The target was 4a-hydroxytetrahydrobiopterin dehydratase from Leptospira.

Target sequence: MDPSELERIKKRIPSGWEIVSPEEIPVLEKTFHFTSYRSAVEFVNALAAIAEKMDHHPDLILRYNTVKVEVTTHSKKAITELDLSFVEKTEEVFLAL

Starting nanobody, numbered sequentially along the chain: QVQLVESGGGLAQAGGSLRLSCAASGRTDSISSNAWFRQPPGKEREFVAAGFWDLDLTYYADSVKGRFTISRDNAKNTVYLQMNSLKPEDTAVYYCAAAAKGRFRGEGYKIYWGQGTQVTVSS

Predicted starting complex, target first:
Amino acid sequence: MDPSELERIKKRIPSGWEIVSPEEIPVLEKTFHFTSYRSAVEFVNALAAIAEKMDHHPDLILRYNTVKVEVTTHSKKAITELDLSFVEKTEEVFLAL
Amino acid sequence: QVQLVESGGGLAQAGGSLRLSCAASGRTDSISSNAWFRQPPGKEREFVAAGFWDLDLTYYADSVKGRFTISRDNAKNTVYLQMNSLKPEDTAVYYCAAAAKGRFRGEGYKIYWGQGTQVTVSS
Repeated sequence: MDPSELERIKKRIPSGWEIVSPEEIPVLEKTFHFTSYRSAVEFVNALAAIAEKMDHHPDLILRYNTVKVEVTTHSKKAITELDLSFVEKTEEVFLAL
Repeated sequence: QVQLVESGGGLAQAGGSLRLSCAASGRTDSISSNAWFRQPPGKEREFVAAGFWDLDLTYYADSVKGRFTISRDNAKNTVYLQMNSLKPEDTAVYYCAAAAKGRFRGEGYKIYWGQGTQVTVSS
């Protein structure tokens, strides 16, 4: 990824999100914490509904009381505007639930 | 700067209906989603319903799905919760909430709360 593009993306993502690059494909990721497993499951279900509406699907890793959200545009092997929009929507869902 | 005012609460019989209203004022054009929460007596506040308006998506807690409907009249800057088939366990103070997005990408969301309206359902 072009270093200047990476810097632009970092300035546009919400707090707590990181850019990781497994196998040279950049991915936005953040881990969300919950007080219970039930709350974490509800967050996963809400994000699944959002993903279907946006036709853009993250990887969701559910553990006891956390959910790790990872999103990228696989067809472009890059972080695109869809990923940035999804990350913002994820933060909105977390506040609303 | 968003202000929310709930109304429409009161006393209902089991099996009855109520409609709650949440009127918004201030920077209402920044609101992207609305939610309803409730706090039953002696319990923690719990999620009831949400509307994510830019996606035309509504989402409900399992306990109210099929009985409650969230909707919005954008011209009136008002969100509603239509509550049908009321049960005694729906007794709670109901709060409306709004998530408002900042003007610039990356600024995140702020959540605004109303003062709450009491709903009491007797058997």

All structures and outcomes were computed predictions, with no laboratory measurement behind them.

## Variant 1: G106R

The binder's CDR3 residue G106, which had no stable target contact, was replaced by arginine. The substitution was predicted to be neutral, and the starting design remained the baseline. R106 only grazed target S15, apparently too peripheral a contact to matter.

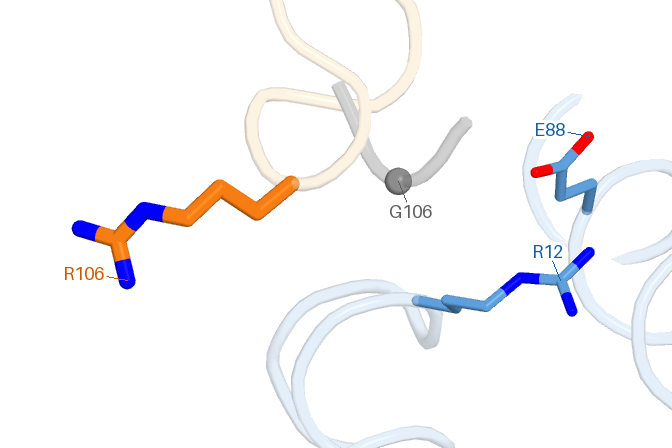
G106R near target R12 and E88, with the old side chain in gray, the new one in orange and target residues in blue. Throughout, dashed lines are the polar contacts of just the one model drawn; the text goes by what most predictions agree on, which may be fewer bonds.

## Variant 2: R105D

R105D reversed the charge of a CDR3 residue that lay near the positively charged target R12. The modelled interaction was essentially unchanged, and the baseline was kept. D105 formed no lasting contact, suggesting that the proximity of like charges had cost little.

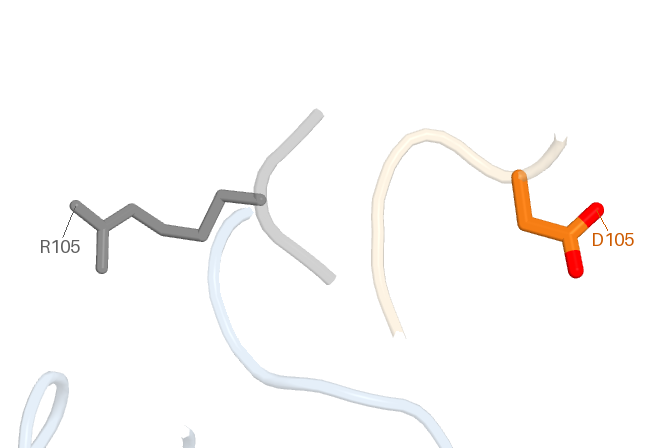
R105D, with the old binder laid onto the new pose and no target residue close enough to be drawn.

## Variant 3: D56N and A99N

D56 in CDR2 hydrogen-bonded through its backbone to target K53, while A99 in CDR3 lightly touched target E92. Changing both to asparagine was predicted to be tolerated, without displacing the baseline. N56 made only marginal contact with K53, whereas N99 lay against E92 and hydrogen-bonded to its backbone. The two effects may have cancelled, or both may have been small.

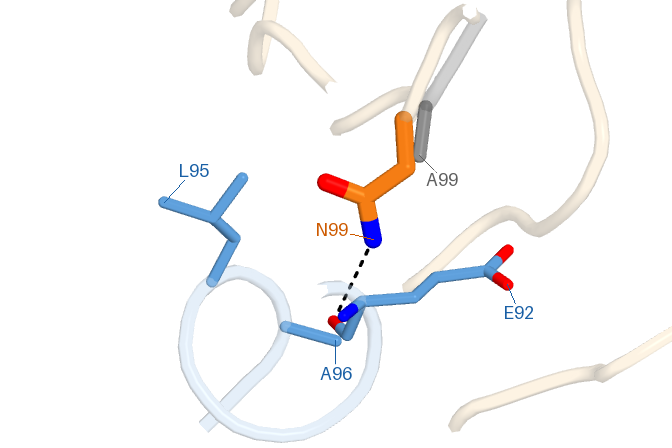
A99N with target E92, L95 and A96.

## Variant 4: L57V

L57V shortened a CDR2 side chain that rested against target A49, I50 and K53. The variant was predicted to bind more tightly and became the baseline. V57 retained I50 and K53, binder Y59 gained contact with target L97, and the D56 hydrogen bond to K53 disappeared. The smaller residue may have let the loop settle differently, although the contacts gave no clear explanation.

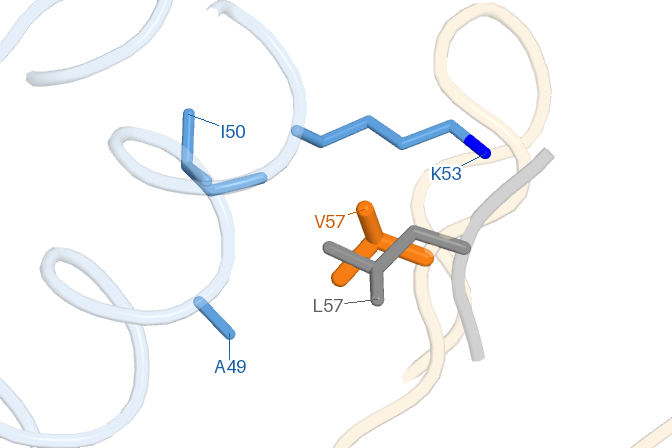
L57V with target A49, I50 and K53.

## Variant 5: Y59H

Y59 in CDR2, which covered target N45, A46 and L97, was changed to histidine. Predicted binding stayed about the same, and the substitution was not adopted. The smaller ring kept N45 and A46 but lost L97, so that contact appeared dispensable.

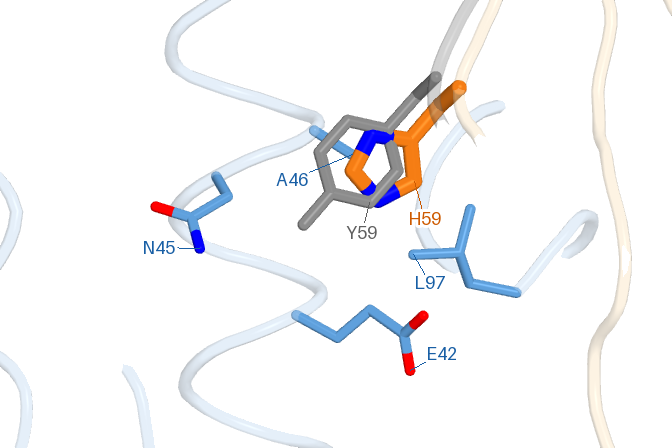
Y59H with target E42, N45, A46 and L97.

## Variant 6: F52H and K110F

F52 in CDR2 sat against target I50, E92, V93 and A96, and K110 in CDR3 brushed target L95. Together, F52H and K110F caused a large predicted loss and were discarded. The variant could not be placed reliably on the target, so its contacts were unknown. Putting a polar histidine on a mostly hydrophobic patch was a plausible cause, but K110F could not be excluded.

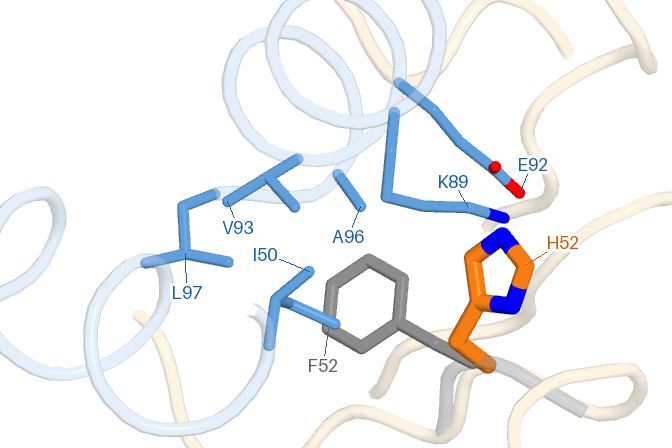
F52H laid onto the earlier design's pose, with target I50, K89, E92, V93, A96 and L97.

## Variant 7: Y59L and Y109R

Y59L replaced the ring covering target N45, A46 and L97, and Y109R replaced a CDR3 tyrosine that lay against target E92 and hydrogen-bonded to it. The modelled interaction became much weaker, leaving the baseline in place. R109 formed a salt bridge with E92, but L59 retained only A46. Binder F52 also lost target I50 and A96, and framework residue F37 lost target L97. The new charge pair apparently could not offset the disturbed hydrophobic packing, for which either substitution might have been responsible.

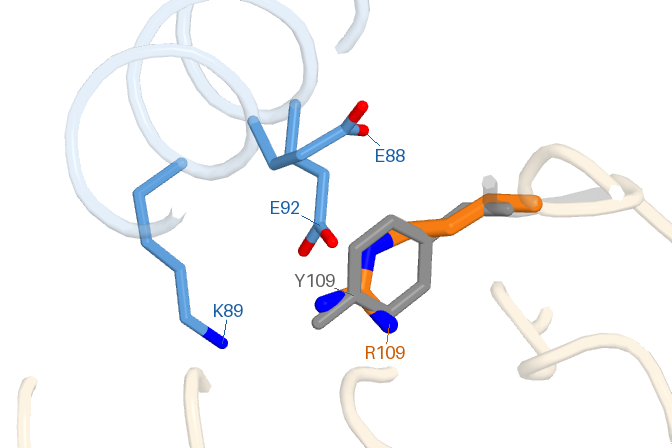
Y109R with target E88, K89 and E92, the old binder laid onto the new pose.

## Variant 8: Y109W and I111R

Y109W altered the same partner of target E92, while I111R replaced a CDR3 residue that just reached target L95. The pair gave a predicted gain and was carried forward. W109 spread over target E91, E92 and L95 and hydrogen-bonded to the backbone of target E88. R111 lay against target L95 and A96 and hydrogen-bonded to the L95 backbone. Broader coverage of this helix probably helped, although the two contributions were not separated.

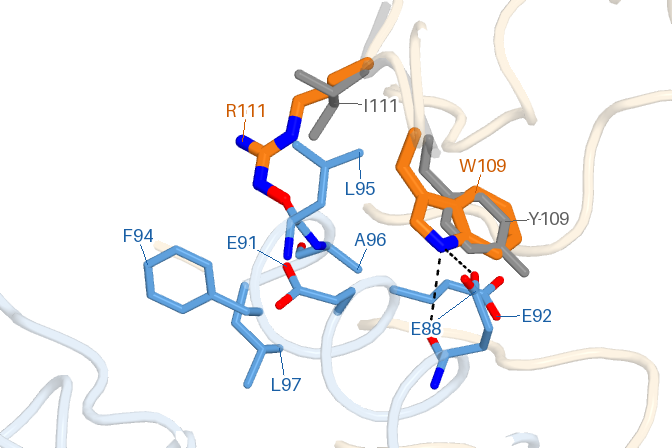
Y109W and I111R with target E88, E91, E92, L95 and A96.

## Variant 9: W109G and R111I

W109G and R111I replaced the two binder side chains that spanned target E88, E91, E92, L95 and A96. This variant was predicted to bind more weakly and was set aside. G109 and I111 made only glancing contact with L95, and binder S33 lost its backbone hydrogen bond to E92. Binder R105 gained contact with the like-charged target R12. Reduced coverage of the helix, perhaps with added flexibility from glycine, was the likely cost.

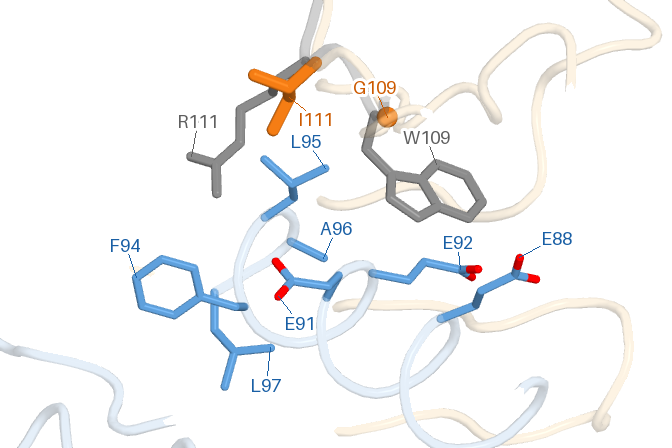
W109G and R111I with target E88, E91, E92, L95 and A96.

## Variant 10: A99I and G106R

A99I enlarged a binder residue that only skimmed target E92 and L95, and was combined with G106R at a position without stable contacts. The combination was predicted to be advantageous and became the baseline. I99 fitted against target E92, L95 and A96, and binder F37 gained contact with A96. Binder R111 lost its packing with L95 and A96, and S33 its backbone hydrogen bond to E92. Because R106 had no stable partner and had been neutral alone, the gain probably came from isoleucine filling space beside the helix.

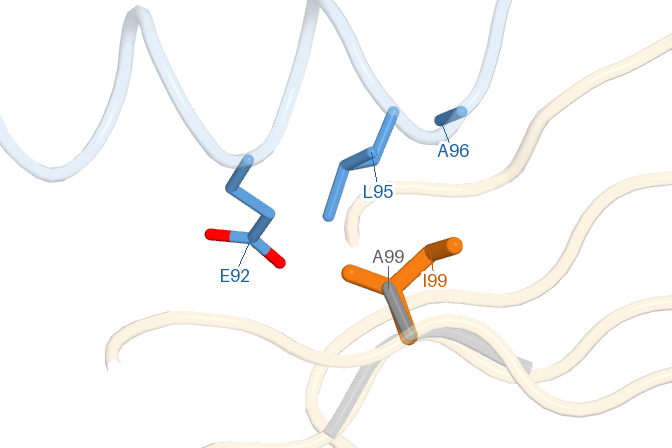
A99I with target E92, L95 and A96.

## Variant 11: K110E and R111L

In the binder, K110 grazed target L95 and R111 hydrogen-bonded to its backbone. K110E with R111L produced no clear predicted gain or loss, and neither was retained. E110 had no persistent contact, and L111 made only light contact with L95. Binder W109 lost a hydrogen bond to target E88 but gained packing with L95. Neither positive charge therefore appeared essential.

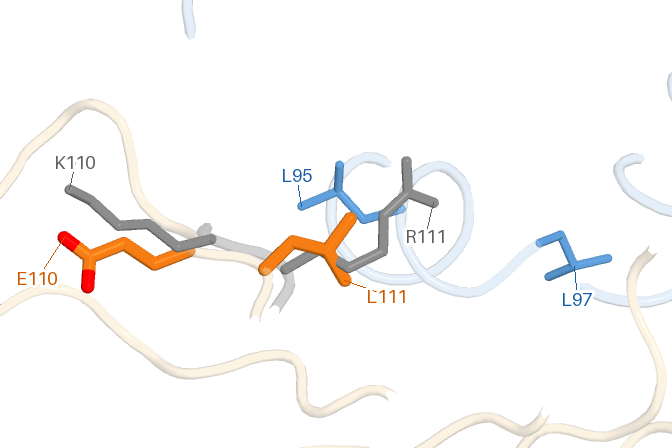
K110E and R111L with target L95 and L97.

## Variant 12: R105P

In this baseline, binder R105 lay against target R12, despite their like charges, and hydrogen-bonded to the backbones of target K11 and R12. R105P was predicted to be tolerated but was not carried forward. Proline kept none of these contacts, which suggested, as R105D had, that this part of the loop contributed little overall.

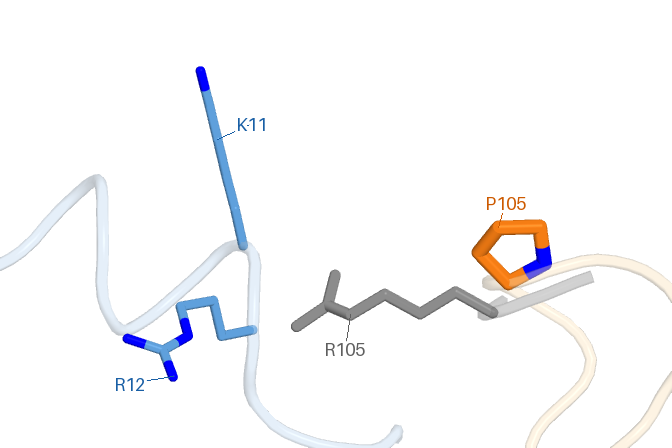
R105P with target K11 and R12.

## Variant 13: I99A and R111I

I99A trimmed the binder side chain contacting target E92, L95 and A96, while R111I removed a hydrogen bond donor to the L95 backbone. The modelled interaction weakened, and the baseline was kept. A99 scarcely reached E92 and L95, binder F37 lost A96, and binder W109 lost a hydrogen bond to target E88, although I111 and W109 both rested against L95. Since R111 had been replaceable in variant 11, the missing bulk at position 99 was the likelier cause.

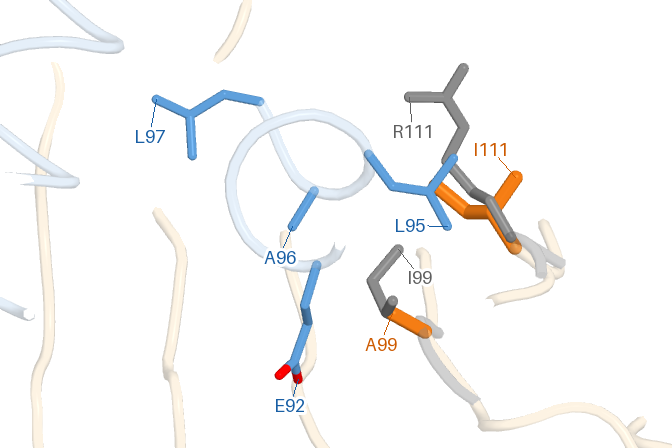
I99A and R111I with target E92, L95, A96 and L97.

## Variant 14: V57L

V57L restored the original leucine where the binder's valine touched target I50 and K53. The reversion was predicted to be neutral, so valine stayed. L57 regained target A49, and binder R111 gained packing with target L95. The earlier advantage of valine thus seemed to depend on the rest of the binder, whose CDR3 had since changed.

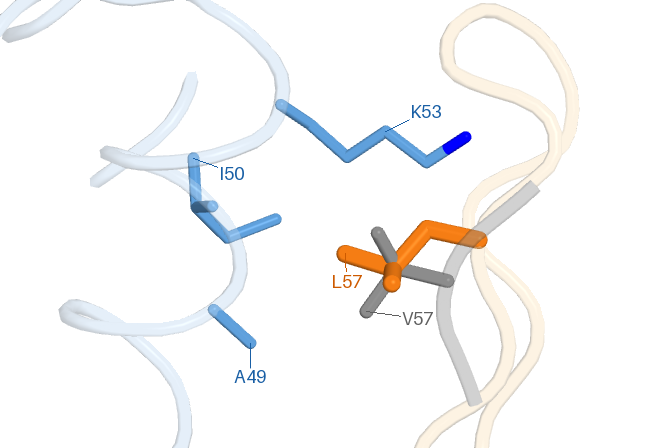
V57L with target A49, I50 and K53.

## Variant 15: W109V

Binder W109, which lay across target E91 and E92 and hydrogen-bonded to the side chain and backbone of target E88, was changed to valine. Predicted binding was comparable, and the baseline stood. V109 lost the hydrogen bonds but contacted target E91, E92 and L95. New contacts also joined binder F47, K101 and R111 to target A96, E88 and L95, respectively. A smaller nonpolar residue apparently sufficed here, perhaps aided by these adjustments.

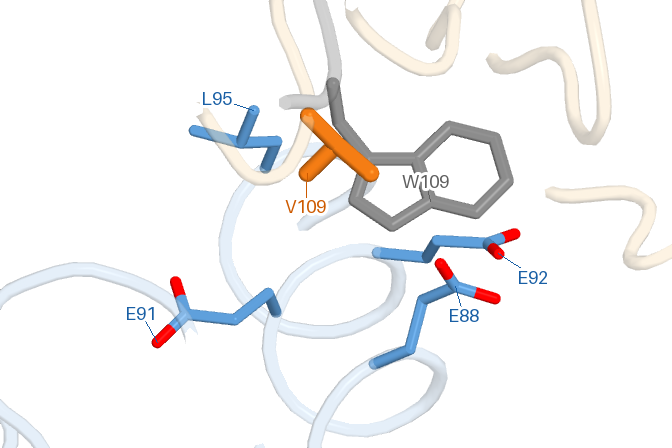
W109V with target E88, E91, E92 and L95.

## Variant 16: Y59T and R111I

Binder Y59 now touched target E42, N45, A46 and L97, and R111 hydrogen-bonded to the backbone of target L95. Y59T with R111I left the modelled interaction about as strong, and the pair was not adopted. T59 only brushed A46, and I111 only brushed L95. Binder V57 gained target A49, while W109 exchanged a hydrogen bond to target E88 for packing with L95. Neither the tyrosine nor the arginine appeared necessary in this background.

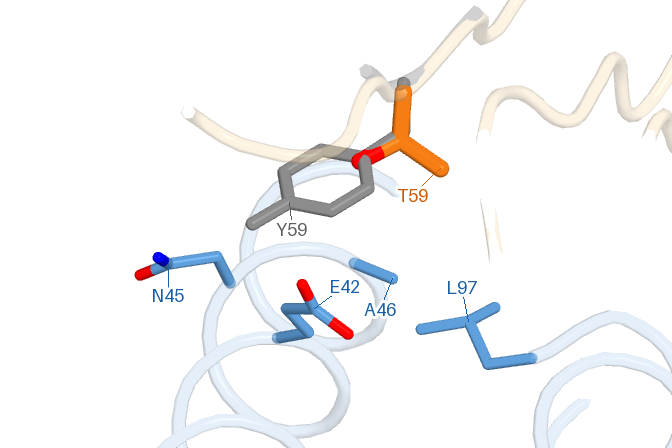
Y59T with target E42, N45, A46 and L97.

## Variant 17: S32D and V57P

S32 in CDR1 hydrogen-bonded to target E92, and V57 in CDR2 rested on target I50 and K53. S32D with V57P was predicted to be severely damaging and was rejected. Both new residues kept only faint contact with those partners. Binder F52 lost I50, binder K101 lost a salt bridge to target E88, and binder D54 came close to the like-charged E92. Aspartate may have been repelled by E92, and proline may have distorted CDR2, but neither was tested alone.

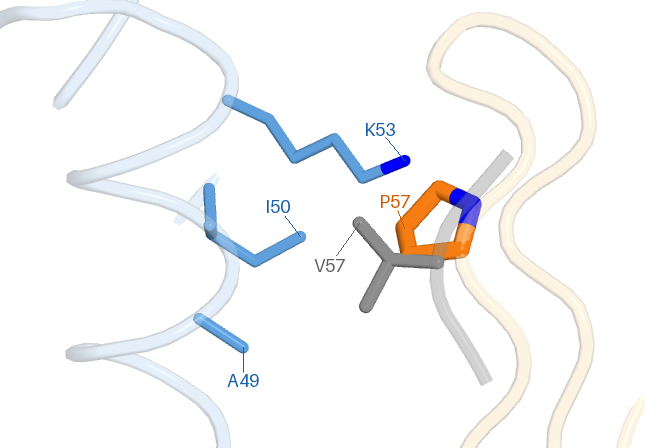
V57P with target A49, I50 and K53.

## Best design and target preferences

Variant 10 was the best design and was predicted to bind far more tightly than the starting nanobody, with a confidently modelled interface. It carried L57V, A99I, G106R, Y109W and I111R.

Final sequence: QVQLVESGGGLAQAGGSLRLSCAASGRTDSISSNAWFRQPPGKEREFVAAGFWDLDVTYYADSVKGRFTISRDNAKNTVYLQMNSLKPEDTAVYYCAAIAKGRFRREGWKRYWGQGTQVTVSS

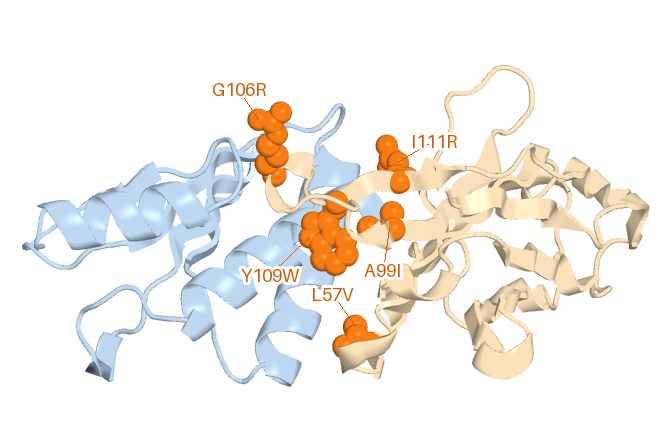
The final complex, with the target in pale blue, the binder in pale orange and side chains that differ from the start as orange spheres.

The predictions favored hydrophobic coverage of target I50, M54, V93, L95, A96 and L97. Binder F52 and I99 met the middle of this surface, supported by A35, L55 and framework residues F37 and F47. Position 99 appeared to prefer a branched nonpolar residue to alanine, position 57 accepted valine or leucine, and position 109 accepted tryptophan or valine against target E91 and E92.

Polar contacts accompanied this packing. Binder S32 and S33 hydrogen-bonded to target E92, while D54 and K101 formed salt bridges with target K89 and E88, respectively, although none was tested individually. Binder positions 105, 106, 110 and 111 were permissive, and position 59 tolerated histidine or threonine.

The predictions argued for caution with histidine at 52, phenylalanine at 110, aspartate at 32, proline at 57, leucine at 59, and arginine or glycine at 109, although each appeared only in a paired substitution. Overall, they favored preserving close nonpolar packing over adding charge pairs, and keeping acidic binder residues away from target E92.